# Antibody variants against a bacterial Fido domain-containing protein

The target is a Fido domain-containing protein from bacteria: MEDIIFLSVDDVLLLHTDTIEIGCGSYGIRDHSLLDAAVAMPRQQFGGDYLHQDLPGMAASHMFHISQSHPFIYGSKRTAVLSDLVFLSLNGIRELPDPNELERVTLQVAAGEMGKDVSTRWIRNQVSGKK

The starting Fv, with its heavy chain (HC) and light chain (LC) each numbered sequentially: VH: QITLKESGPTLVKPTQTLTLTCSFSGFSLDDFFLTVGWIRQPPGKALEWLALIRANDRTFHTTSLKTRLTISKDTSKNQVVLTMTNMDPVDTATYYCAREPRFTSLIEKNPPIWGQGTTVTVSS VL: ELVLTQPPSVSAAPGQKVTISCSGSSSNIGGYGVSWYQQLPGTAPKLLIYDSNKRLSGIPDRFSGSKSGTSATLGITGLQTGDEADYYCGTYDISERRYVFGGGTELTVL

Computed backbone of the complex, before any changes:
Amino acid sequence: MEDIIFLSVDDVLLLHTDTIEIGCGSYGIRDHSLLDAAVAMPRQQFGGDYLHQDLPGMAASHMFHISQSHPFIYGSKRTAVLSDLVFLSLNGIRELPDPNELERVTLQVAAGEMGKDVSTRWIRNQVSGKK
Amino acid sequence: QITLKESGPTLVKPTQTLTLTCSFSGFSLDDFFLTVGWIRQPPGKALEWLALIRANDRTFHTTSLKTRLTISKDTSKNQVVLTMTNMDPVDTATYYCAREPRFTSLIEKNPPIWGQGTTVTVSS
Amino acid sequence: ELVLTQPPSVSAAPGQKVTISCSGSSSNIGGYGVSWYQQLPGTAPKLLIYDSNKRLSGIPDRFSGSKSGTSATLGITGLQTGDEADYYCGTYDISERRYVFGGGTELTVL
């Protein structure tokens, strides 16, 4: 596999600290097992091949699983957004999804109003540069 | 080729305001994944993070000094400025500016780079 | 008071092994990667180890790091006189909402 840079649990925890604003009362991990599972999803493999076959698919996996499993007391949705954007940027994607639109998509995913396939296709379209 | 250099007064009287400038080259703070911040080290004591600033103008300050510290940037000049009010002899230290990545997986691509430091003495 | 605790000093002879400990809590070492810095006299700190056990490119493999629970360890084998320095651990602390450093350990090579 190419030089894919995956986020660690420690990386995602550091991104979570970025969501804690001045005056925020609640922070920390709600469920460490859910956090571990969500962070592992982008790198899942079968027979040596990645389950998520491209960078946008792996990024969408961060966003989907972190937002759906709610591993943090506060800031799971914002952490999902940051994880998606950070993963894409680390791996050389220069045209990132608009953060405000990605947040809107993430809210729909967290509410169960948008599925993994639809959100993944949306992210792919954002990074492909279609005219 | 990436450099950071601290500048400012080396001697300050108690109650005065310290202003330190970090001038850097070889990178831009428009990069979402980079942070520039200030660290100090009193003589014979531990390093202490003071404040940091990122591309989106988000700033963080150590809690104990929050009311005394202001950090700002001028992207066009490649400068970050730290202001610390009401200086006291206990604030005597070597002050460093540093560029660091926002998280650890970036360290190989964006290794931390520290300036050489500037020593500030606070004395009557 | 320091959030991370290190021994004030350690010493060993050239060629020997030394370890330097860093004790913290679940709010720092227990949840976040640990970095180790070398500070030679009169110089800025230099990063050696990040994410608890990863060496920065260009750092000799006789420097190693590990963590277990809320404690981290820097190991130095094949000790050289040029290793004589102050060594600091550092990590993020969510309770302090900032990066924190240990008090430093002075390594003397005898």
């Amino acid at each position: 596999m190419e030089d894919i840079i995956f986020l660690s649990v420690d990386d995602v925890l550091l991104l979570h600290t970025d969501t804690i604003e001045i005056g925020c009362g609640s922070y920390g991990i709600r469920d460490h097992s859910l956090l571990d599972a969500a962070v592992a999803m982008p790198r899942q493999q079968f027979g040596g091949d990645y389950l998520h076959q491209d960078l946008p698919g792996m990024a969408a996996s961060h966003m989907f699983h972190i937002s759906q499993s709610h591993p943090f007391i506060y800031g799971s949705k914002r952490t999902a957004v940051l994880s998606d954007l950070v993963f894409l940027s680390l791996n050389g994607i220069r045209e990132l999804p608009d953060p405000n639109e990605l947040e809107r998509v993430t809210l729909q995913v967290a509410a169960g109003e948008m599925g993994k396939d639809v959100s993944t296709r949306w992210i792919r379209n954002q990074v492909s540069g279609k005219k | 080729q990436i450099t950071l250099k601290e500048s400012g007064p080396t001697l300050v009287k108690p109650t005065q305001t310290l202003t330190l400038t970090c001038s850097f080259s070889g990178f831009s703070l428009d990069d979402f994944f980079l942070t520039v911040g200030w660290i100090r080290q009193p003589p014979g004591k531990a390093l202490e993070w003071l404040a940091l600033i990122r591309a989106n103008d988000r700033t963080f300050h150590t809690t104990s000094l929050k009311t005394r510290l202001t950090i700002s940037k001028d992207t066009s000049k490649n400068q970050v400025v730290l202001t610390m009010t009401n200086m006291d002899p206990v604030d005597t230290a070597t002050y460093y500016c540093a560029r660091e990545p926002r998280f650890t997986s970036l360290i190989e691509k964006n290794p931390p780079i520290w300036g050489q430091g500037t020593t500030v003495t606070v004395s009557s | 008071e320091l959030v991370l605790t290190q021994p004030p000093s350690v010493s060993a002879a050239p060629g020997q092994k030394v370890t330097i400990s860093c004790s913290g809590s679940s709010s720092n070492i227990g949840g976040y990667g640990v970095s180790w810095y070398q500070q030679l006299p009169g110089t800025a700190p230099k990063l050696l180890i990040y994410d608890s056990n990863k060496r920065l490119s260009g750092i000799p493999d006789r420097f190693s790091g590990s963590k277990s629970g809320t404690s981290a360890t820097l190991g130095i084998t094949g000790l050289q006189t040029g290793d004589e320095a102050d060594y600091y651990c550092g990590t993020y602390d969510i309770s302090e909402r900032r990066y924190v450093f240990g008090g430093g350990t002075e390594l003397t090579v005898l």

All structures and binding outcomes here are computed predictions, and none comes from an experiment.

## Round 1: LC Y32→N

LC Y32, in CDR-L1, lies against target L13, L14 and T17. The swap greatly reduces predicted binding, and the starting design remains the current lead. No reliable complex emerges, plausibly because a small amide cannot cover these leucines as a ring does.

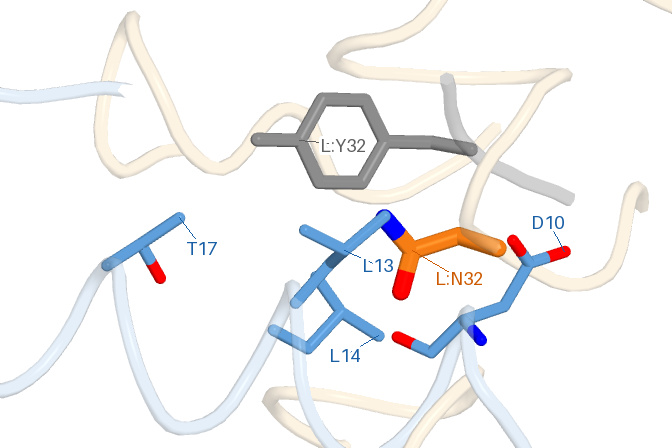
LC Y32→N is overlaid on the lead's pose near target L13, L14 and T17, with the old side chain gray, the new orange and the target blue. In every panel, a dashed line is a polar contact in that particular model; a bond that most other predictions lack is treated as absent in the text.

## Round 2: HC K109→H

HC K109, in CDR-H3, only grazes target I5. Predicted binding falls sharply with histidine, and the swap is dropped. The variant has no dependable pose, and so light an original contact does not explain the loss.

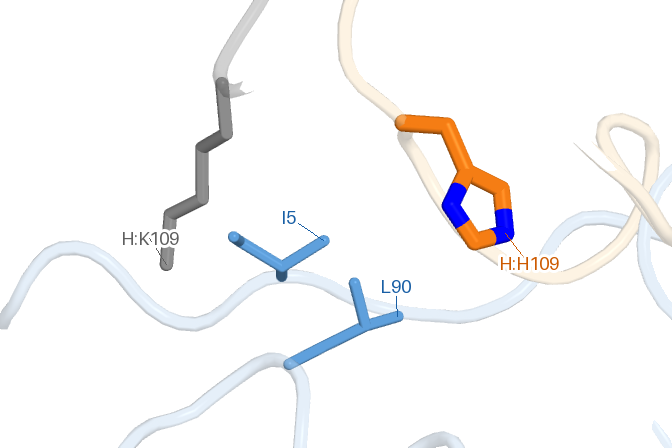
HC K109→H is overlaid on the lead's pose beside target I5 and L90.

## Round 3: LC Y32→E

Glutamate replaces the tyrosine covering target L13, L14 and T17. Predicted binding is greatly reduced, so the lead stands. The binding mode is unresolved, but losing the ring and putting an acid near target D10 may both hurt.

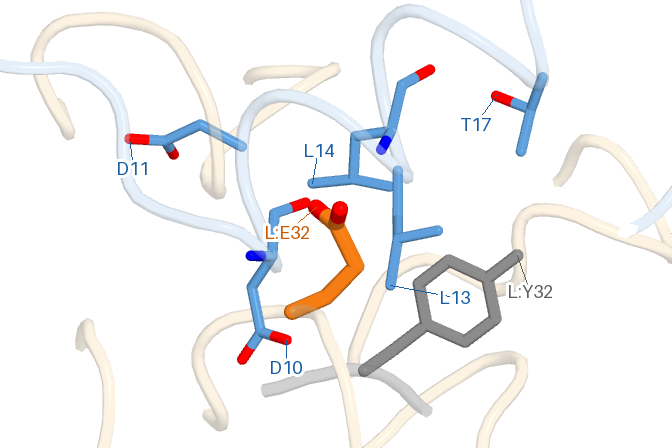
LC Y32→E is overlaid on the lead's pose near target D10, L13 and L14.

## Round 4: HC F33→M + HC R102→H + HC F103→W

HC F33, in CDR-H1, touches target S89. In CDR-H3, R102 pairs with target D18, and F103 rests on target D11, L15 and V86. The set greatly reduces predicted binding and is discarded. No convincing pose forms. A lost salt bridge or crowding by tryptophan could be responsible.

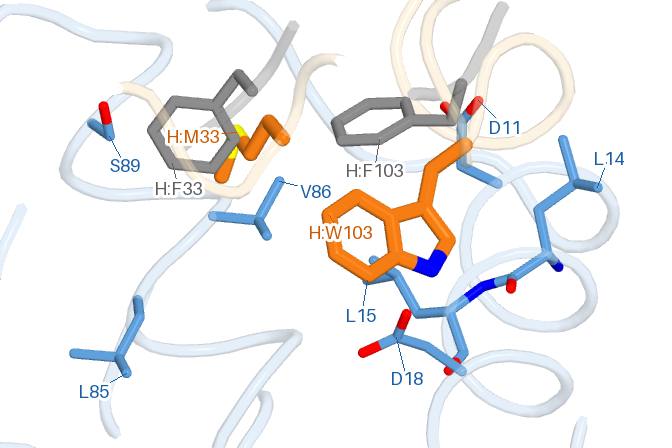
HC F103→W and HC F33→M are overlaid on the lead's pose near target L15, V86 and S89.

## Round 5: HC T104→E + LC Y32→H + LC I94→P

HC T104 brushes target D11 and L14, LC Y32 covers target L13, L14 and T17, and LC I94, in CDR-L3, meets target Y27. Predicted binding improves, making this the current lead.

HC E104 hydrogen-bonds to target S8 and makes a backbone hydrogen bond with D11, though it sits near the like-charged D10. LC H32 hydrogen-bonds to target D10 while keeping a ring on L13, and LC P94 retains target Y27. HC L106 gains target I5, while LC Y92 loses target L14 and T17. The new hydrogen bonds may outweigh the lost packing, but no single swap can be credited.

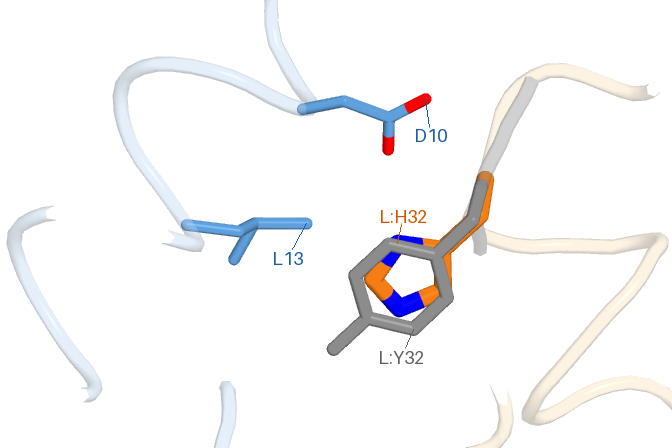
LC Y32→H appears beside target D10 and L13, with the old binder overlaid on the new pose.

## Round 6: HC R54→N + HC E104→R + HC K109→Y

HC R54, in CDR-H2, forms a salt bridge with target D18. HC E104 bonds to target S8 and D11, and HC K109 now rests on target I5. A large reduction in predicted binding leaves the lead in place. The variant cannot be placed reliably, and removing the charge facing D18 is one possible cause.

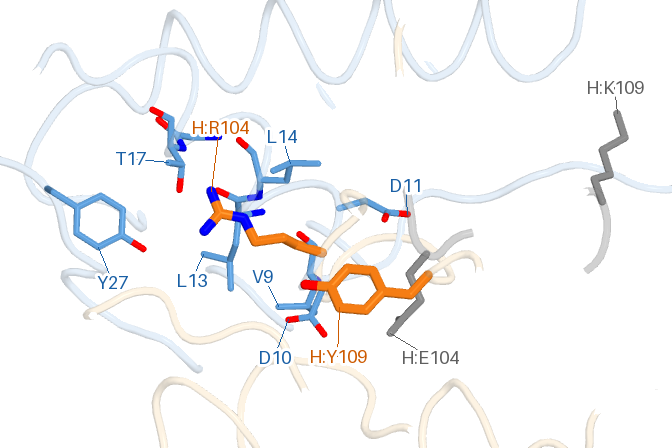
HC E104→R and HC K109→Y are overlaid on the lead's pose, with target D10, D11 and L14 drawn.

## Round 7: HC K109→W + LC G31→E + LC G33→Q

HC K109 contacts target I5, while LC G31 and G33 make backbone hydrogen bonds with target H32 and D10, respectively. Predicted binding drops steeply, and none of the swaps is kept. There is no trustworthy pose. CDR-L1 may need its glycines to approach closely, although losing HC K109 could suffice.

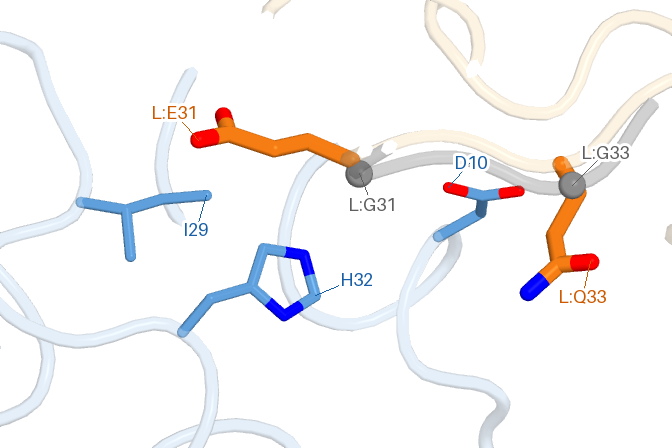
LC G31→E and LC G33→Q are overlaid on the lead's pose near target D10, I29 and H32.

## Round 8: HC F103→K + HC K109→F + LC G30→H

HC F103 sits among target D11, L14, L15 and V86, HC K109 meets target I5, and LC G30 skims target H32. With predicted binding greatly reduced, the lead holds. No clear pose emerges. Burying a lysine among hydrophobic residues is probably costly, but its effect is not isolated.

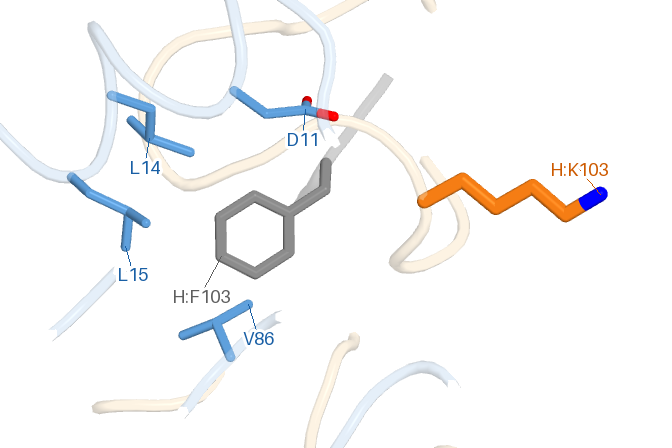
HC F103→K is overlaid on the lead's pose among target D11, L14, L15 and V86.

## Round 9: HC R58→K + HC E104→T + LC H32→Y

HC R58, in CDR-H2, pairs with target D18. HC E104 bonds to target S8 and D11, and LC H32 engages target D10 and L13. Predicted binding is reduced, so the variant is set aside.

HC T104 hydrogen-bonds to target S8 and D11, but HC K58 finds no stable partner. LC Y32 touches target L13 and Y27 without bonding to D10. LC Y92 regains target T17, and HC F103 loses target L14. The missing polar links to D18 and D10 may explain the decline.

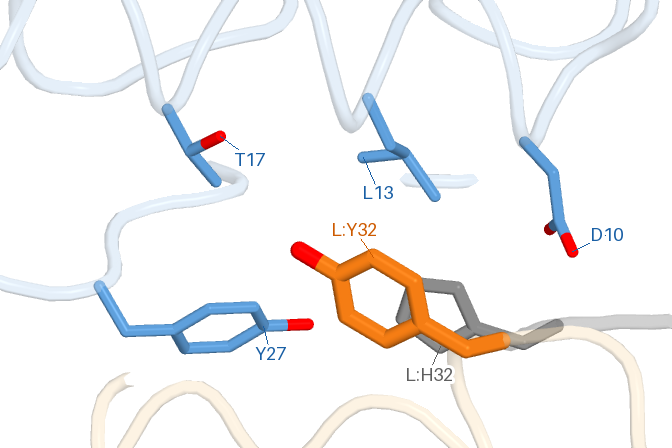
LC H32→Y is shown with target D10, L13, T17 and Y27.

## Round 10: HC R58→K + LC H32→Y + LC R97→K

HC R58 bridges to target D18 and LC H32 bonds to target D10, while LC R97, in CDR-L3, has no lasting contact in this lead. The combination reduces predicted binding and is not carried forward.

LC K97 hydrogen-bonds to target Y27, and HC S105 gains bonds to the target backbone at F6 and S8. However, HC K58 again loses D18, and LC Y32 keeps only target L13. The swaps shared with round 9 are the likeliest cause.

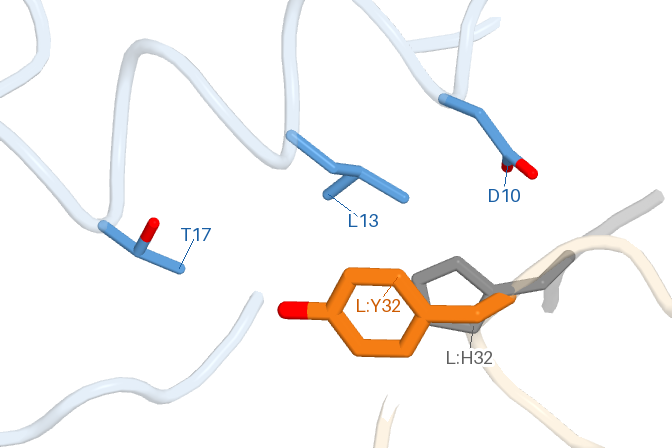
LC H32→Y is shown with target D10, L13 and T17.

## Round 11: HC E104→T + LC I29→D + LC P94→F

HC E104 bonds to target S8 and D11 close to D10, LC I29 has no persistent contact, and LC P94 touches target Y27. Predicted binding is improved, and this variant becomes the current lead.

LC F94 spreads across target D10, L13, L14, T17 and Y27. Nearby, LC Y92, S95 and R97 pick up target L14, Y27 and E21, respectively. HC T104 keeps the backbone bond to target D11, and LC D29 has no steady partner. Broader aromatic packing and less repulsion from D10 may both contribute.

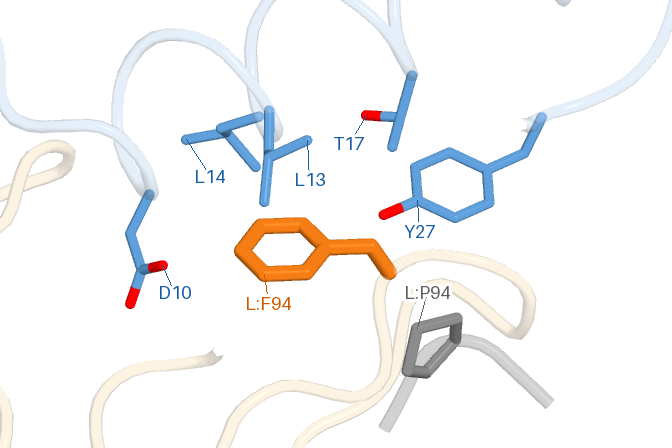
LC P94→F is shown with target D10, L13, L14, T17 and Y27.

## Round 12: HC R102→L

HC R102 forms a salt bridge with target D18. Leucine improves predicted binding and joins the current lead. It gives up the bridge and settles against target L14. Since HC R54 and R58 already pair with D18, hydrophobic cover here is probably worth more than another positive charge.

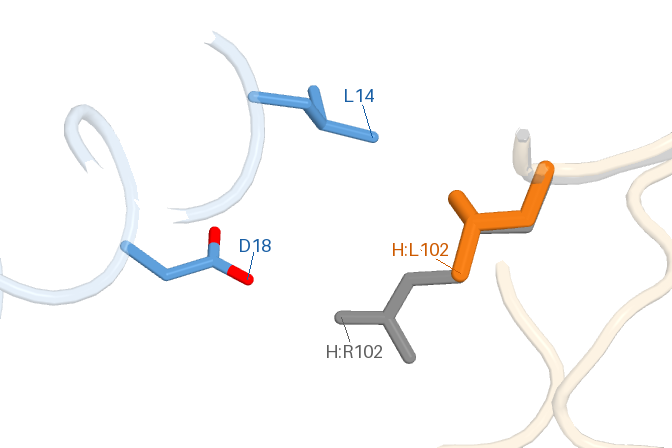
HC R102→L is shown with target L14 and D18.

## Round 13: HC T104→S

HC T104 makes a backbone hydrogen bond with target D11. Predicted binding is essentially unchanged, and threonine stays. Serine keeps that bond and adds hydrogen bonds to target S8 and D11, while LC D29 loses a bond it makes to target Y27 in the lead. These changes may offset each other.

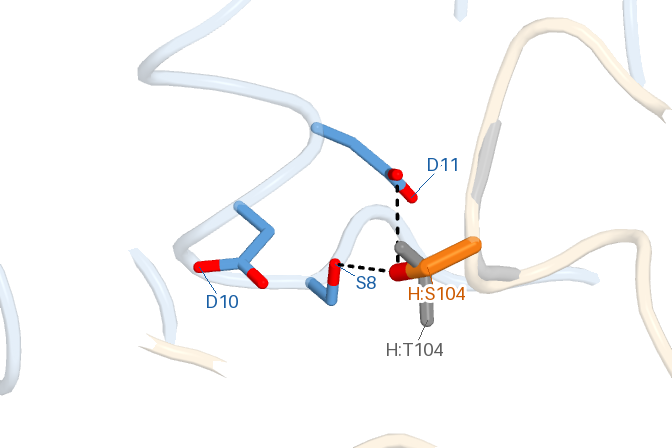
HC T104→S is shown with target S8, D10 and D11.

## Round 14: HC L102→G + HC L106→Y + LC R97→Y

HC L102 covers target L14, and HC L106 covers target I5 and L90. LC R97 touches target T17 and pairs with E21. Predicted binding is far lower, so the lead is retained. With no credible pose, lost leucine packing and the missing salt bridge are only candidate explanations.

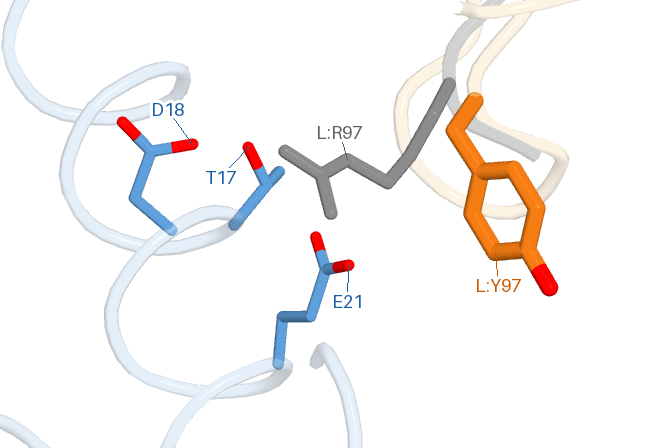
LC R97→Y is overlaid on the lead's pose near target T17, D18 and E21.

## Round 15: HC F103→W + LC S95→T + LC R97→L

HC F103 contacts target D11, L14, L15 and V86, LC S95 meets target Y27, and LC R97 engages target T17 and E21. The swaps greatly reduce predicted binding and are dropped.

HC W103 keeps those contacts and reaches target L90, LC T95 only grazes target Y27, and LC L97 retains just target T17. Losing the E21 salt bridge is a plausible cause, though tryptophan may also fit poorly.

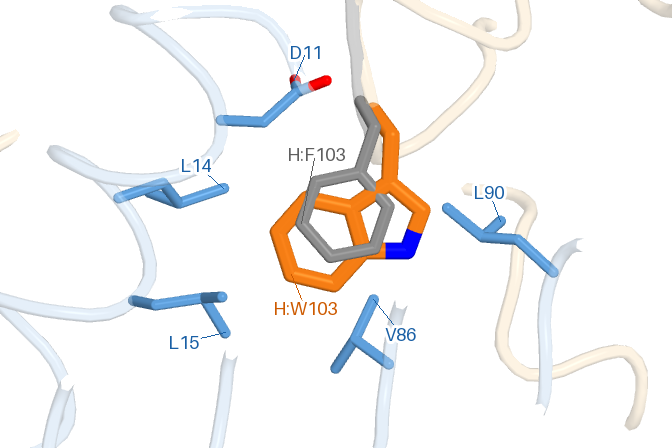
HC F103→W is shown with target D11, L14, L15, V86 and L90.

## Round 16: HC R58→K + HC T104→V + LC R97→K

HC R58 pairs with target D18 and E21, HC T104 bonds to target D11, and LC R97 meets target T17 and E21. Predicted binding stays about level, and the lead is kept.

Both lysines preserve the salt bridges and valine preserves the backbone bond, although LC D29 loses target Y27. Unlike in rounds 9 and 10, HC K58 reaches the acids, suggesting that lysine serves when the pairing survives.

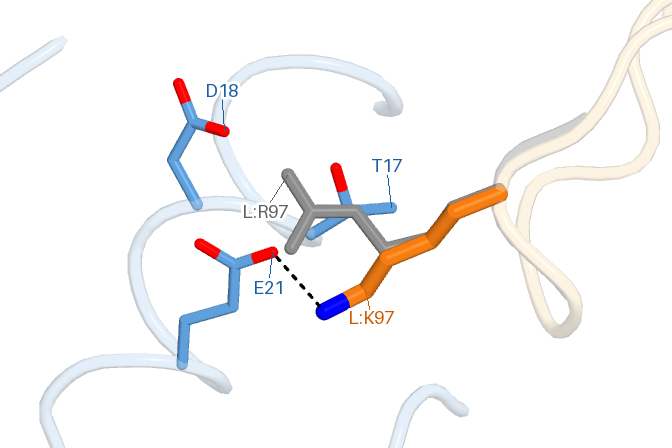
LC R97→K is shown with target T17, D18 and E21.

## Round 17: HC R54→H + LC H32→K + LC F94→I

HC R54 pairs with target D18. LC H32 now only brushes target D10, L13 and Y27, while LC F94 covers those residues plus L14 and T17. Predicted binding is sharply reduced, and the lead stands.

HC H54 loses its hold on the target, LC K32 merely skims target D10, and LC I94 reaches only target L13 and Y27. The lost bridge and packing likely outweigh a new contact between HC F103 and target L90.

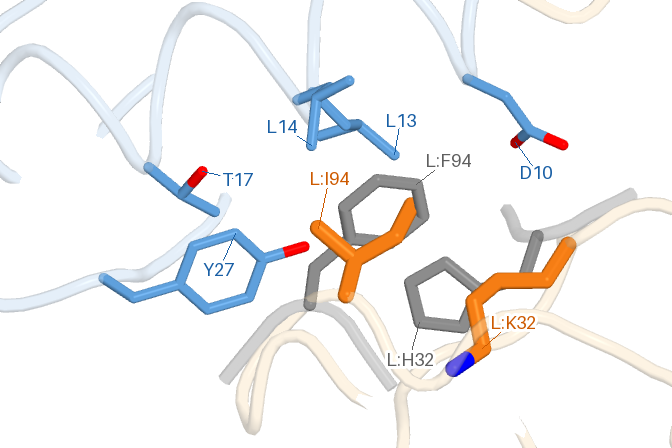
LC F94→I and LC H32→K are shown with target D10, L13, L14, T17 and Y27.

## The final design and what the predictions favor

The best design is the round 12 lead, whose predicted binding is greatly improved over the start. It carries HC R102→L + LC I29→D + LC Y32→H + LC I94→F.

Its sequence is: VH: QITLKESGPTLVKPTQTLTLTCSFSGFSLDDFFLTVGWIRQPPGKALEWLALIRANDRTFHTTSLKTRLTISKDTSKNQVVLTMTNMDPVDTATYYCAREPLFTSLIEKNPPIWGQGTTVTVSS VL: ELVLTQPPSVSAAPGQKVTISCSGSSSNDGGHGVSWYQQLPGTAPKLLIYDSNKRLSGIPDRFSGSKSGTSATLGITGLQTGDEADYYCGTYDFSERRYVFGGGTELTVL

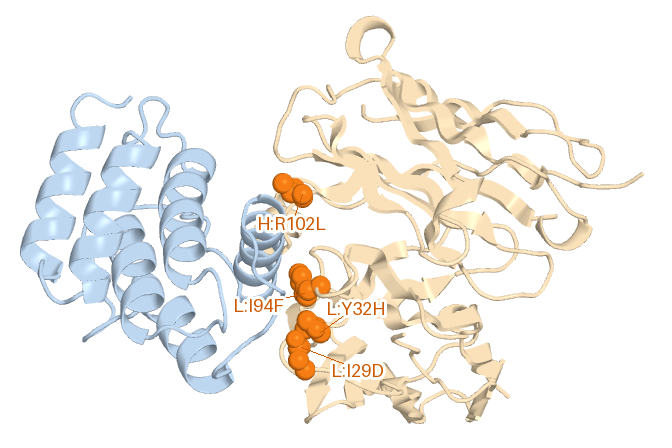
The final complex shows the target in pale blue and the binder in pale orange, with side chains that differ from the start as orange spheres.

The predictions favor hydrophobic cover over the target's helical L13, L14 and L15 and the surfaces beside them. That means an aromatic ring at LC 94 reaching target Y27, leucine at HC 102, phenylalanine at HC 103 extending to target V86, and HC F33 and L106 around target L90. Only the benefit of HC L102 is isolated by a single swap.

Target D18 and E21 favor positive partners at HC 54, HC 58 and LC 97, with lysine tolerated at the latter two when the bridges persist. Target D10 and D11 take backbone hydrogen bonds involving LC G33, HC T104 and HC S105, which may explain why HC 104 accepts several side chains.

The predictions argue against asparagine or glutamate at LC 32, where histidine and tyrosine are tolerated, and against a ring in place of HC K109. Evidence from combined swaps also cautions against enlarging or charging HC F103, replacing the CDR-L1 glycines, shrinking LC F94, or removing the charge at HC 54 or LC 97.